Designing an antibody Fv against a bacterial HMA domain-containing protein

The target was a bacterial HMA domain-containing protein, with this sequence: MEKNILKFKTSINCGGCIAKVTPYLDSVKGITKWEVDTTDKNKVLSVISDEVVESDIVNAVQQAGFKIEKIN

The starting Fv, with its heavy and light chains each numbered sequentially, was: VH: QVQLVQSGAEVRKPGASVKVSCKASGDGFAKYYMSWVRQAPGQGLEWMGGIVAMYDLANYAQAFQGRVTITANESTSTAYMELSSLRSEDTAIYYCARSELRGAEFDYWGAGTLVTVSS VL: DIQMTQSPSTLSASIGDRVTITCRASEGISDKLAWYQQKPGKAPKLLIYKASTLQSGAPSRFSGSGSGTDFTLTISSLQPDDFATYYCQQKIVLTVTFGGGTKLEIK

Here is the predicted structure of the unmutated complex.
């Protein structure tokens, strides 16, 4: 499978928020790497994946208690 | 070759708390999703919550939010479930169950711990 | 939370019958569904995972099918050991829901 880069606007705004969302994102099969830029005004979550995982990413971030919206 | 060994039966009065333990054999305890599932007499299975010990973060079913606390001790490979403000309808068998973090299925189950709540 | 609606709640059948149990998710869950068998006084036992993969050691007369929202457990030829209660279960990310169960009784 080819790798895909997905980007999302989120409300993940601090190190504690990253810690809270981590186990949820780590449970998504197909994610090879992810990071959140909490210094960006949109708190962008970037995800590299080798599977179609967009809905799983949205569910994971929402289950962790944060807002999320795809931007690409 | 994984065994989940649960603590023994408990009897409690209404209003009390109970804490049940689940010790896992084998390696890798910290990486697995350890869940608690209860079953009242004659009723179905009800997921209460789960924990991944390496993150020390628990996730709870809405119905149990605020009454249940799930914790884990990595050094003893043991998960715990504490249920507070007990009522008679909390009488049930409480199972621990293991899934891989990225898997949906519970491949190993404890034998269950009977908790009886009576006056 | 995603609701899992299981039907029927009780099913009476004879040895040798083909038995079908259904499970419906309130939202798409892809193939993230498992089936369990439970006998009285025992913990549930995994039969099928990823909707259709038979667990090691489970009898080949059990099969699962479906994806998305609609799932089916089939027993091709019912045996005496198969009288039990069956549960479906989903896990999306870290949240888990069981179906209400199907009690399979001898006719």
């Amino acid at each position: 499978m080819e790798k895909n880069i997905l980007k999302f606007k989120t409300s993940i705004n601090c190190g504690g928020c990253i810690a809270k969302v981590t186990p949820y994102l780590d449970s998504v099969k197909g994610i090879t790497k992810w990071e959140v830029d909490t210094t960006d005004k949109n708190k962008v979550l970037s995800v590299i994946s080798d599977e179609v995982v967009e809905s799983d990413i949205v569910n994971a971030v929402q289950q962790a208690g944060f807002k999320i919206e795809k931007i690409n | 070759q994984v065994q989940l060994v649960q603590s023994g039966a408990e009897v409690r009065k209404p209003g009390a708390s109970v804490k049940v333990s689940c010790k896992a054999s084998g390696d890798g305890f910290a990486k697995y999703y350890m869940s608690w599932v209860r079953q009242a007499p004659g009723q179905g299975l009800e997921w209460m919550g789960g924990i991944v010990a390496m993150y020390d973060l628990a996730n709870y079913a809405q119905a149990f939010q605020g009454r249940v606390t799930i914790t884990a001790n990595e050094s003893t490979s043991t998960a715990y479930m504490e249920l507070s403000s007990l009522r008679s309808e909390d009488t049930a068998i409480y199972y621990c169950a293991r899934s891989e973090l990225r898997g949906a299925e519970f491949d190993y189950w404890g034998a269950g711990t009977l908790v009886t709540v009576s006056s | 939370d995603i609701q899992m609606t299981q039907s029927p709640s009780t099913l009476s059948a004879s040895i040798g019958d083909r038995v079908t149990i259904t499970c419906r998710a309130s939202e798409g869950i892809s193939d993230k569904l498992a089936w369990y068998q439970q006998k009285p006084g025992k913990a549930p036992k995994l039969l099928i995972y990823k909707a259709s993969t038979l667990q090691s050691g489970a009898p080949s007369r059990f099969s699962g099918s479906g994806s998305g929202t609609d799932f089916t457990l089939t027993i091709s030829s019912l045996q005496p050991d198969d009288f039990a209660t069956y549960y479906c279960q989903q896990k999306i990310v870290l949240t888990v829901t069981f179906g209400g169960g199907t009690k399979l009784e001898i006719k």

Every structure here was modelled, and every statement about binding is a prediction from those models, not a measurement.

The first candidate carried light p.Ile29Asn, in CDR-L1, where isoleucine had no consistent contact with the target. It was predicted to bind better and became the template, the design on which further mutations were made. The asparagine only grazed target Ser55, while heavy Arg102 left target Lys29 and light Lys32 lost its salt bridge to target Asp56. These contacts did not explain the gain.

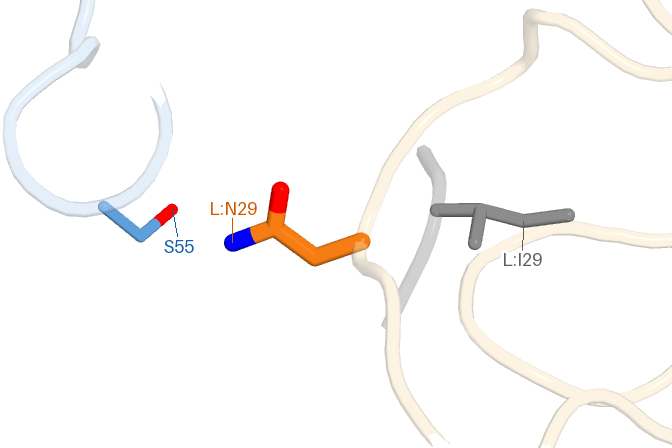
Light p.Ile29Asn near target Ser55, with the old binder laid onto the new pose, the old side chain gray, the new one orange and the target blue. The close-ups each come from a single predicted structure, whose polar contacts are dashed; the discussion ignores those that don't recur across predictions.

Next came light p.Leu94Lys, in CDR-L3. The leucine rested against target Tyr24 and Ser27 and made a backbone hydrogen bond to target Gln63. This candidate was predicted to bind far worse and was dropped. It could not be placed reliably on the target, probably because a charge was poorly tolerated where a nonpolar side chain had packed.

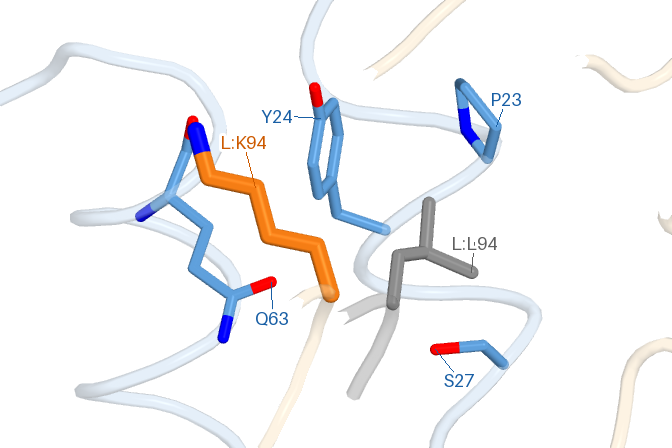
Light p.Leu94Lys laid onto the earlier pose, with target Pro23, Tyr24, Ser27 and Gln63.

Heavy p.Val52Ile and light p.Lys32Arg were tried together. The valine, in CDR-H2, had no lasting target contact, and the lysine, in CDR-L1, now only brushed target Ser27. The pair was predicted to bind better, and both entered the template. Heavy Ile52 grazed target Pro23, light Arg32 formed a salt bridge with target Asp56, and heavy Arg102 returned to target Lys29. Arginine's longer reach may have helped, but neither mutation could be credited alone.

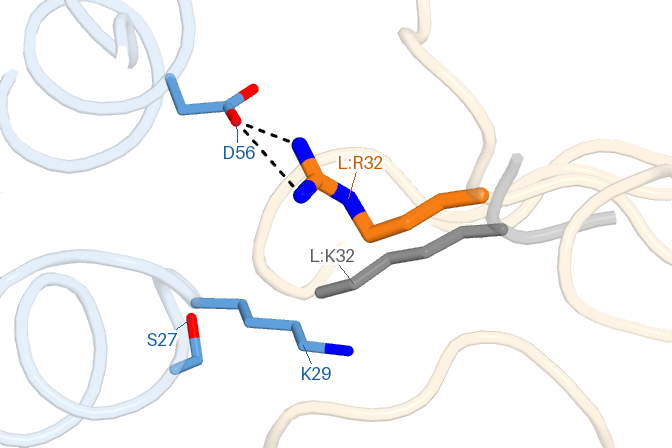
Light p.Lys32Arg with target Ser27, Lys29 and Asp56.

Light p.Thr95Ser changed a CDR-L3 threonine that hydrogen-bonded to target Gln63. Predicted binding was about the same, so the template kept threonine. Serine made only faint contact with Gln63, suggesting that the hydrogen bond had contributed little.

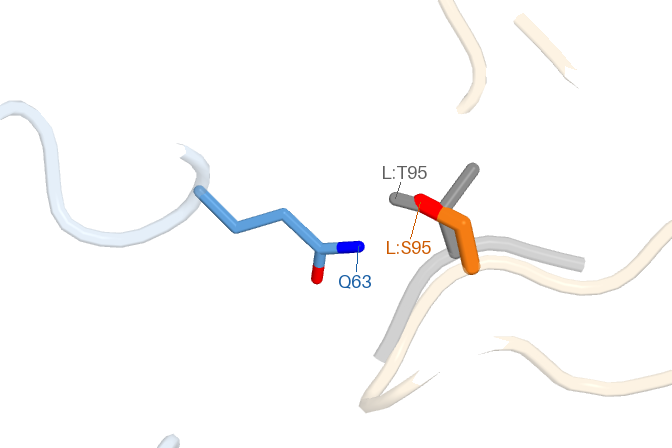
Light p.Thr95Ser beside target Gln63.

In the same loop, light p.Ile92Gln replaced an isoleucine that lay against target Asn59 and made a backbone hydrogen bond to target Gln63. The candidate was predicted to bind worse and was set aside. Glutamine kept both contacts, but the salt bridge from light Arg32 to target Asp56 disappeared, as did the contact of heavy Arg102 with target Lys29. A flexible polar side chain may have supported the surrounding interface less well.

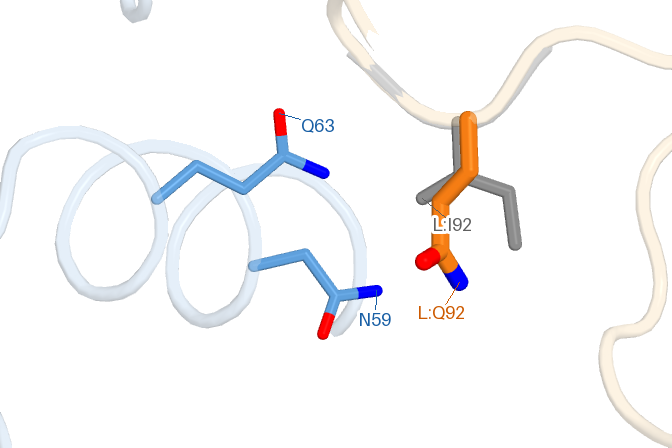
Light p.Ile92Gln with target Asn59 and Gln63.

Over in CDR-H2, heavy p.Tyr55His altered a tyrosine that sat on target Pro23 and hydrogen-bonded to target Asp26. The binding prediction hardly moved, and the template stood. Histidine stayed on Pro23 without the hydrogen bond, and heavy Arg102 lost touch with target Lys29. A smaller polar ring appeared to be an adequate substitute.

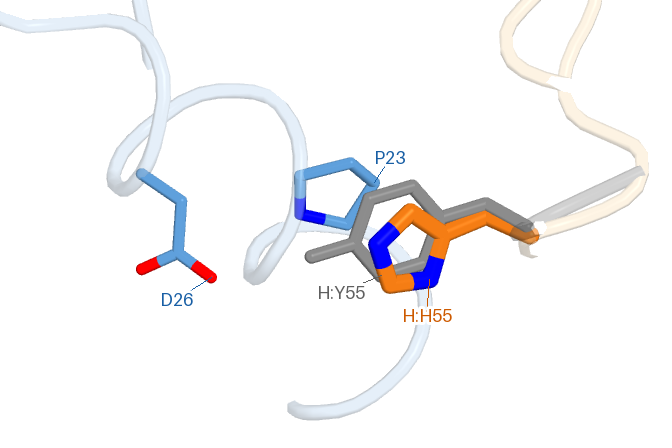
Heavy p.Tyr55His with target Pro23 and Asp26.

Another candidate combined heavy p.Leu57Val with light p.Ile92Tyr. The CDR-H2 leucine covered target Pro23 and Tyr24, while the isoleucine met target Asn59 and, through a backbone hydrogen bond, Gln63. It was predicted to bind about as well as the template, and neither mutation was kept. Both new residues preserved those contacts, valine also reached target Lys20, and tyrosine hydrogen-bonded to target Asp56.

Elsewhere, heavy Asn59 gained packing against target Tyr24, as did light Leu94 against target Pro23, and light Lys50 was no longer near the like charge of target Lys29. However, light Arg32 lost its salt bridge and heavy Arg102 its contact with Lys29. The gains and losses may have cancelled.

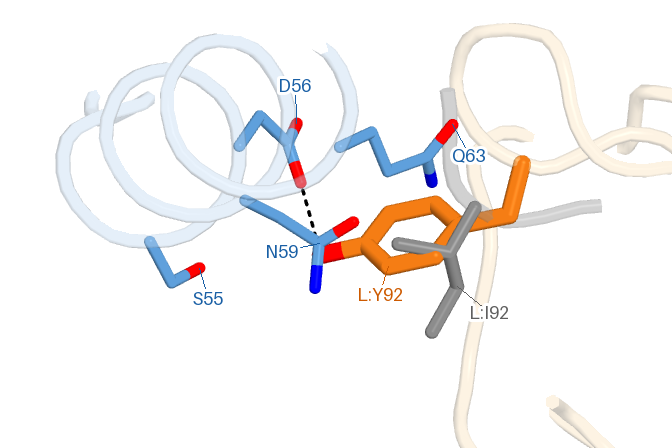
Light p.Ile92Tyr with target Ser55, Asp56, Asn59 and Gln63.

Light p.Val93Glu changed a CDR-L3 valine nestled among target Tyr24, Asn59, Ala60 and Gln63. Far worse binding was predicted, and valine stayed. No trustworthy arrangement of the complex emerged. Glutamate is longer than valine and costly to remove from water, so it probably suited this snug site in neither size nor charge.

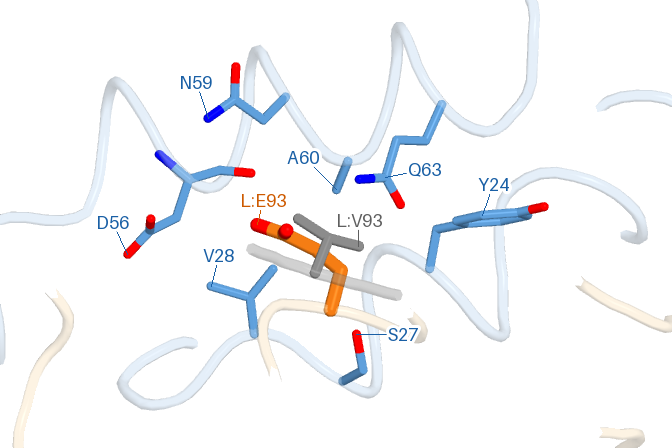
Light p.Val93Glu among target residues including Tyr24, Asn59, Ala60 and Gln63.

Light p.Thr95Ile returned to the threonine that hydrogen-bonded to target Gln63. This candidate was predicted to bind better and became the template. Isoleucine lay against Gln63 instead of bonding to it. Together with the neutral result for serine, this suggested that a larger nonpolar surface was worth more here than a hydroxyl.

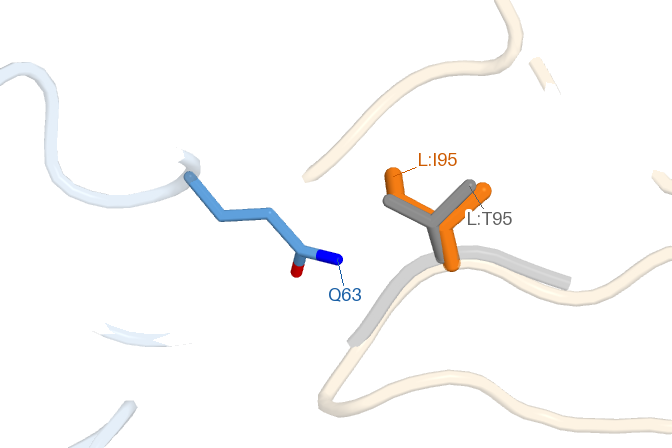
Light p.Thr95Ile beside target Gln63.

With light p.Ser30Ala, the mutation fell on a CDR-L1 serine that had no regular partner on the target. Predicted binding was essentially unchanged, and serine was retained. Alanine found no partner either, so the hydroxyl probably mattered little.

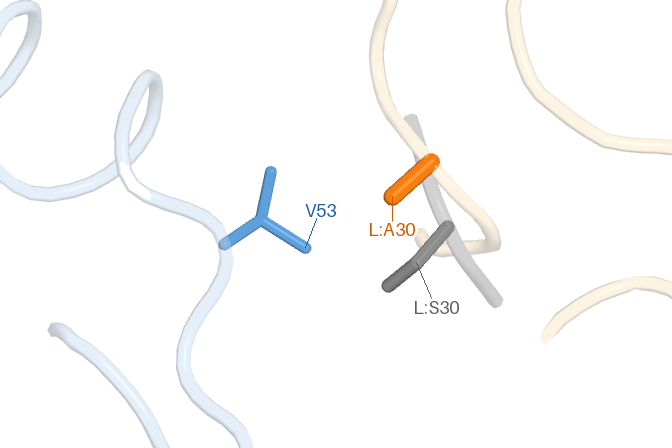
Light p.Ser30Ala with target Val53.

Heavy p.Ala30Ser made the opposite exchange in CDR-H1, at an alanine that did not engage the target. It was predicted to bind much like the template and was not adopted. Serine also stayed clear, presumably too distant to offer a hydrogen bond.

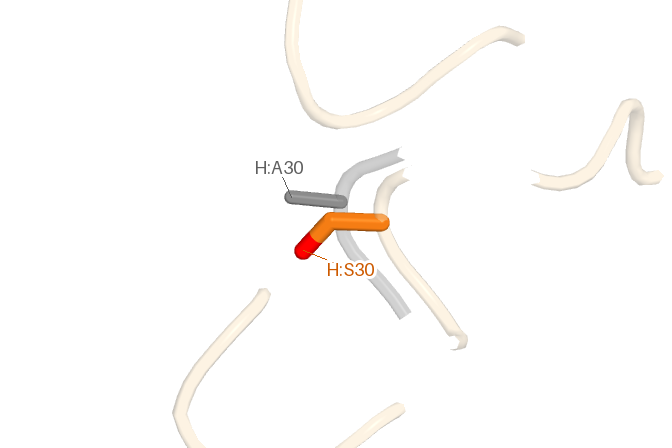
Heavy p.Ala30Ser, with no target residue near enough to draw.

Heavy p.Tyr55Val was then paired with light p.Ile95Ser. The tyrosine touched target Pro23 and hydrogen-bonded to Asp26, and the isoleucine leaned on target Gln63. The combination was predicted to bind far worse and was discarded. Valine kept only the Pro23 contact, serine scarcely reached Gln63, and heavy Asn59 lost its hydrogen bond to target Tyr24. Shrinking both side chains probably loosened the fit, though the cost could not be divided between them.

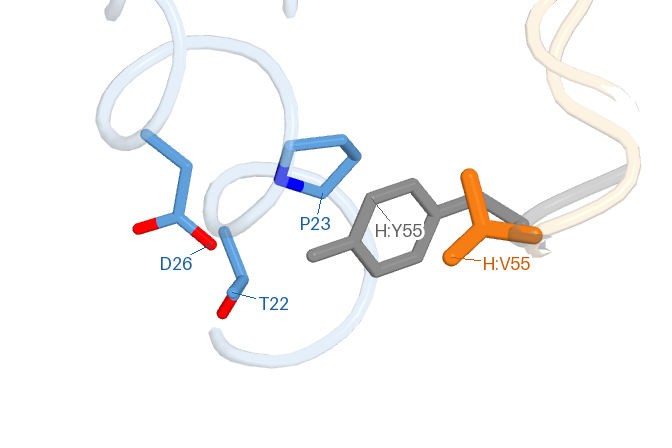
Heavy p.Tyr55Val with target Thr22, Pro23 and Asp26.

Heavy p.Tyr55Phe removed just the hydroxyl from that tyrosine, which contacted target Pro23 and Asp26. The prediction was for worse binding, so tyrosine remained. Phenylalanine still sat on Pro23 but could not hydrogen-bond to Asp26, while light Arg32 picked up a contact with target Lys29. Histidine had lost the same bond without penalty, so the likelier preference was for a ring with some polarity beside the aspartate.

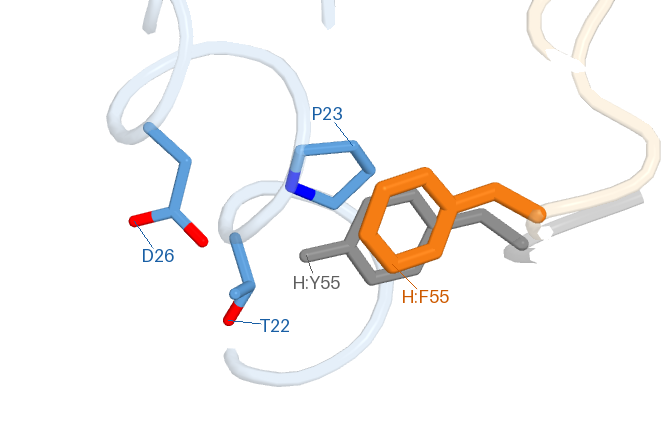
Heavy p.Tyr55Phe with target Thr22, Pro23 and Asp26.

Heavy p.Asn59Asp changed a CDR-H2 asparagine that both hydrogen-bonded to target Tyr24 and pressed against it. This candidate was predicted to bind worse and was not carried forward. Aspartate preserved the hydrogen bond but lost the packing. As the two side chains are similar in shape, the negative charge was the likely cause.

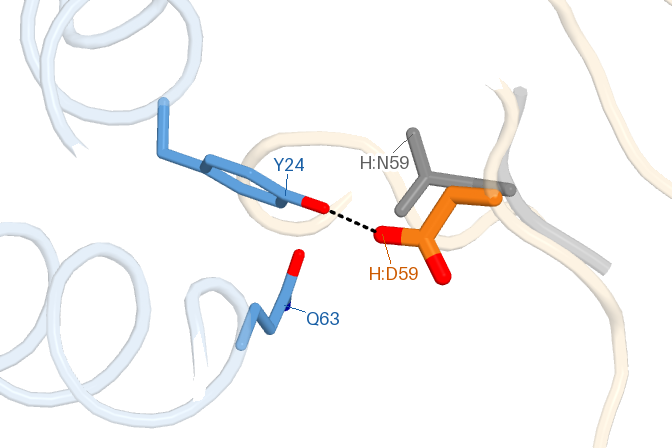
Heavy p.Asn59Asp with target Tyr24 and Gln63.

Heavy p.Tyr33Phe took the hydroxyl from a CDR-H1 tyrosine with no persistent target contact. Better binding was predicted, and the mutation joined the template. Phenylalanine had no such contact either, so the interface offered no explanation. An indirect effect on neighbouring loops was possible.

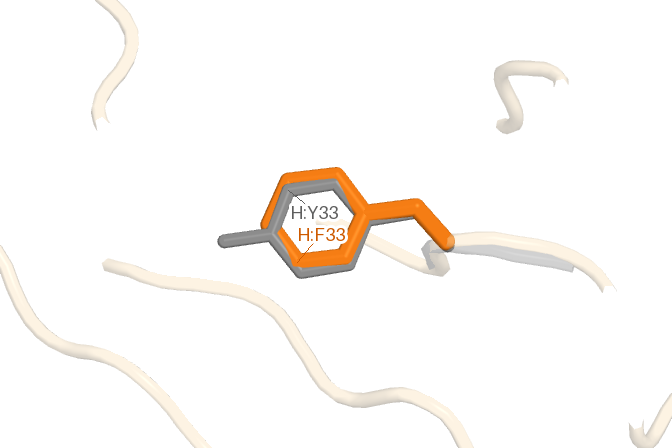
Heavy p.Tyr33Phe, with no target residue close enough to show.

Heavy p.Met54Ile replaced a CDR-H2 methionine that made no stable contact with the target. Predicted binding stayed about level, and the template was unchanged. Isoleucine likewise remained off the target, which probably made the exchange unimportant.

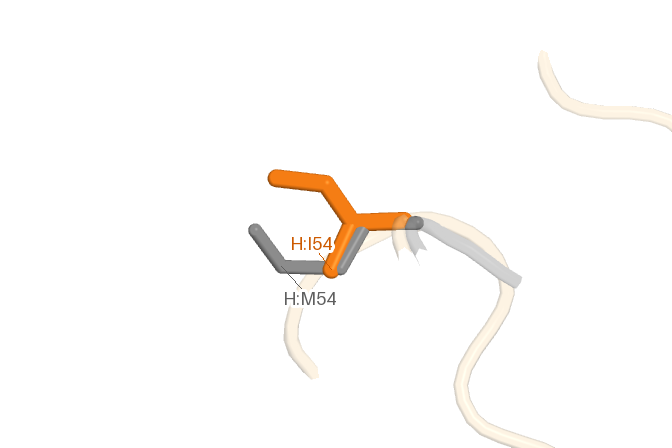
Heavy p.Met54Ile, with no target residue within drawing range.

The next candidate joined heavy p.Asn59Gly with light p.Arg32Lys. The asparagine rested against target Tyr24 and hydrogen-bonded to it, and the arginine held the salt bridge to target Asp56. It was predicted to bind far worse, and the template stayed as it was. Glycine made no lasting target contact, and lysine only skimmed target Lys29 and Asp56. Heavy Leu101 also came away from target Asp26, and light Leu94 from target Ser27. Losing a polar anchor on each chain may have loosened the wider interface, though neither mutation could be blamed alone.

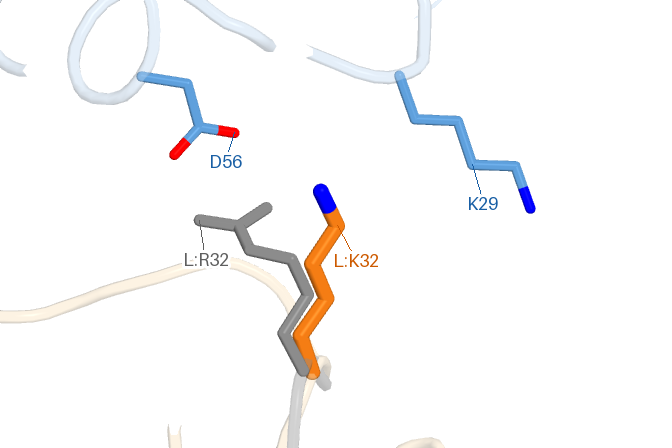
Light p.Arg32Lys with target Lys29 and Asp56.

Heavy p.Met54Ile appeared again, this time alongside the CDR-H1 mutation heavy p.Tyr32Lys. Neither original residue held on to the target. The pair was predicted to bind about as well as the template and was not kept. Neither replacement engaged the target, so the added charge was probably tolerated because it lay outside the interface.

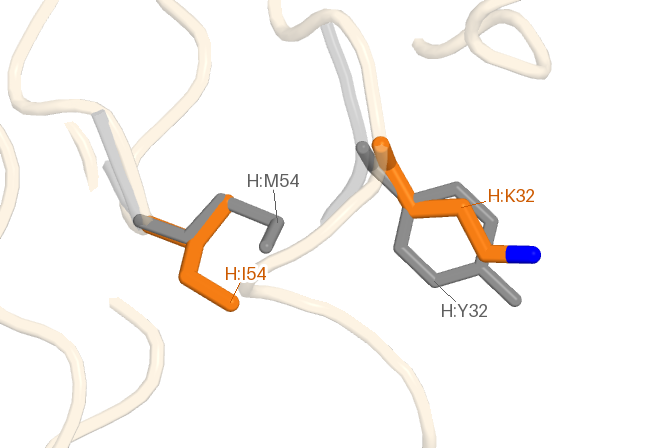
Heavy p.Tyr32Lys and heavy p.Met54Ile, with no target residue near enough to draw.

The best design overall therefore carried light p.Ile29Asn, p.Lys32Arg and p.Thr95Ile with heavy p.Tyr33Phe and p.Val52Ile. It was predicted to bind far better than the starting Fv, with moderate confidence in the modelled interface.

Its sequence was: VH: QVQLVQSGAEVRKPGASVKVSCKASGDGFAKYFMSWVRQAPGQGLEWMGGIIAMYDLANYAQAFQGRVTITANESTSTAYMELSSLRSEDTAIYYCARSELRGAEFDYWGAGTLVTVSS VL: DIQMTQSPSTLSASIGDRVTITCRASEGNSDRLAWYQQKPGKAPKLLIYKASTLQSGAPSRFSGSGSGTDFTLTISSLQPDDFATYYCQQKIVLIVTFGGGTKLEIK

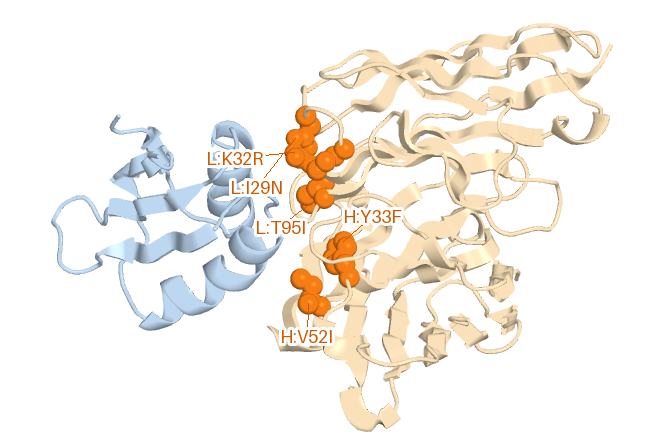
The final complex, with the target pale blue, the binder pale orange and the side chains that differ from the start as orange spheres.

So what did this target want from a binder? The predictions favored a nonpolar CDR-L3 laid against its helices: light Ile92 on target Asn59, a compact light Val93 among target Tyr24, Asn59, Ala60 and Gln63, light Leu94 on target Tyr24 and Ser27, and light Ile95 on target Gln63. Backbone hydrogen bonds to Gln63 completed that patch. Nearby, light Arg32 paired with target Asp56, although its benefit was never isolated.

On the heavy chain, the predictions favored a polar ring at position 55, tyrosine or histidine, by target Pro23 and Asp26, and a neutral asparagine at 59 against target Tyr24. Heavy Leu57 covered target Pro23 and Tyr24, while heavy Leu101 and Arg102, which were never varied, held the target stretch from Asp26 to Lys29. The predictions argued against charge at light 93 or 94, glutamine at light 92, phenylalanine at heavy 55, aspartate at heavy 59, shrinking heavy 55 and light 95 together, and pairing glycine at heavy 59 with lysine at light 32.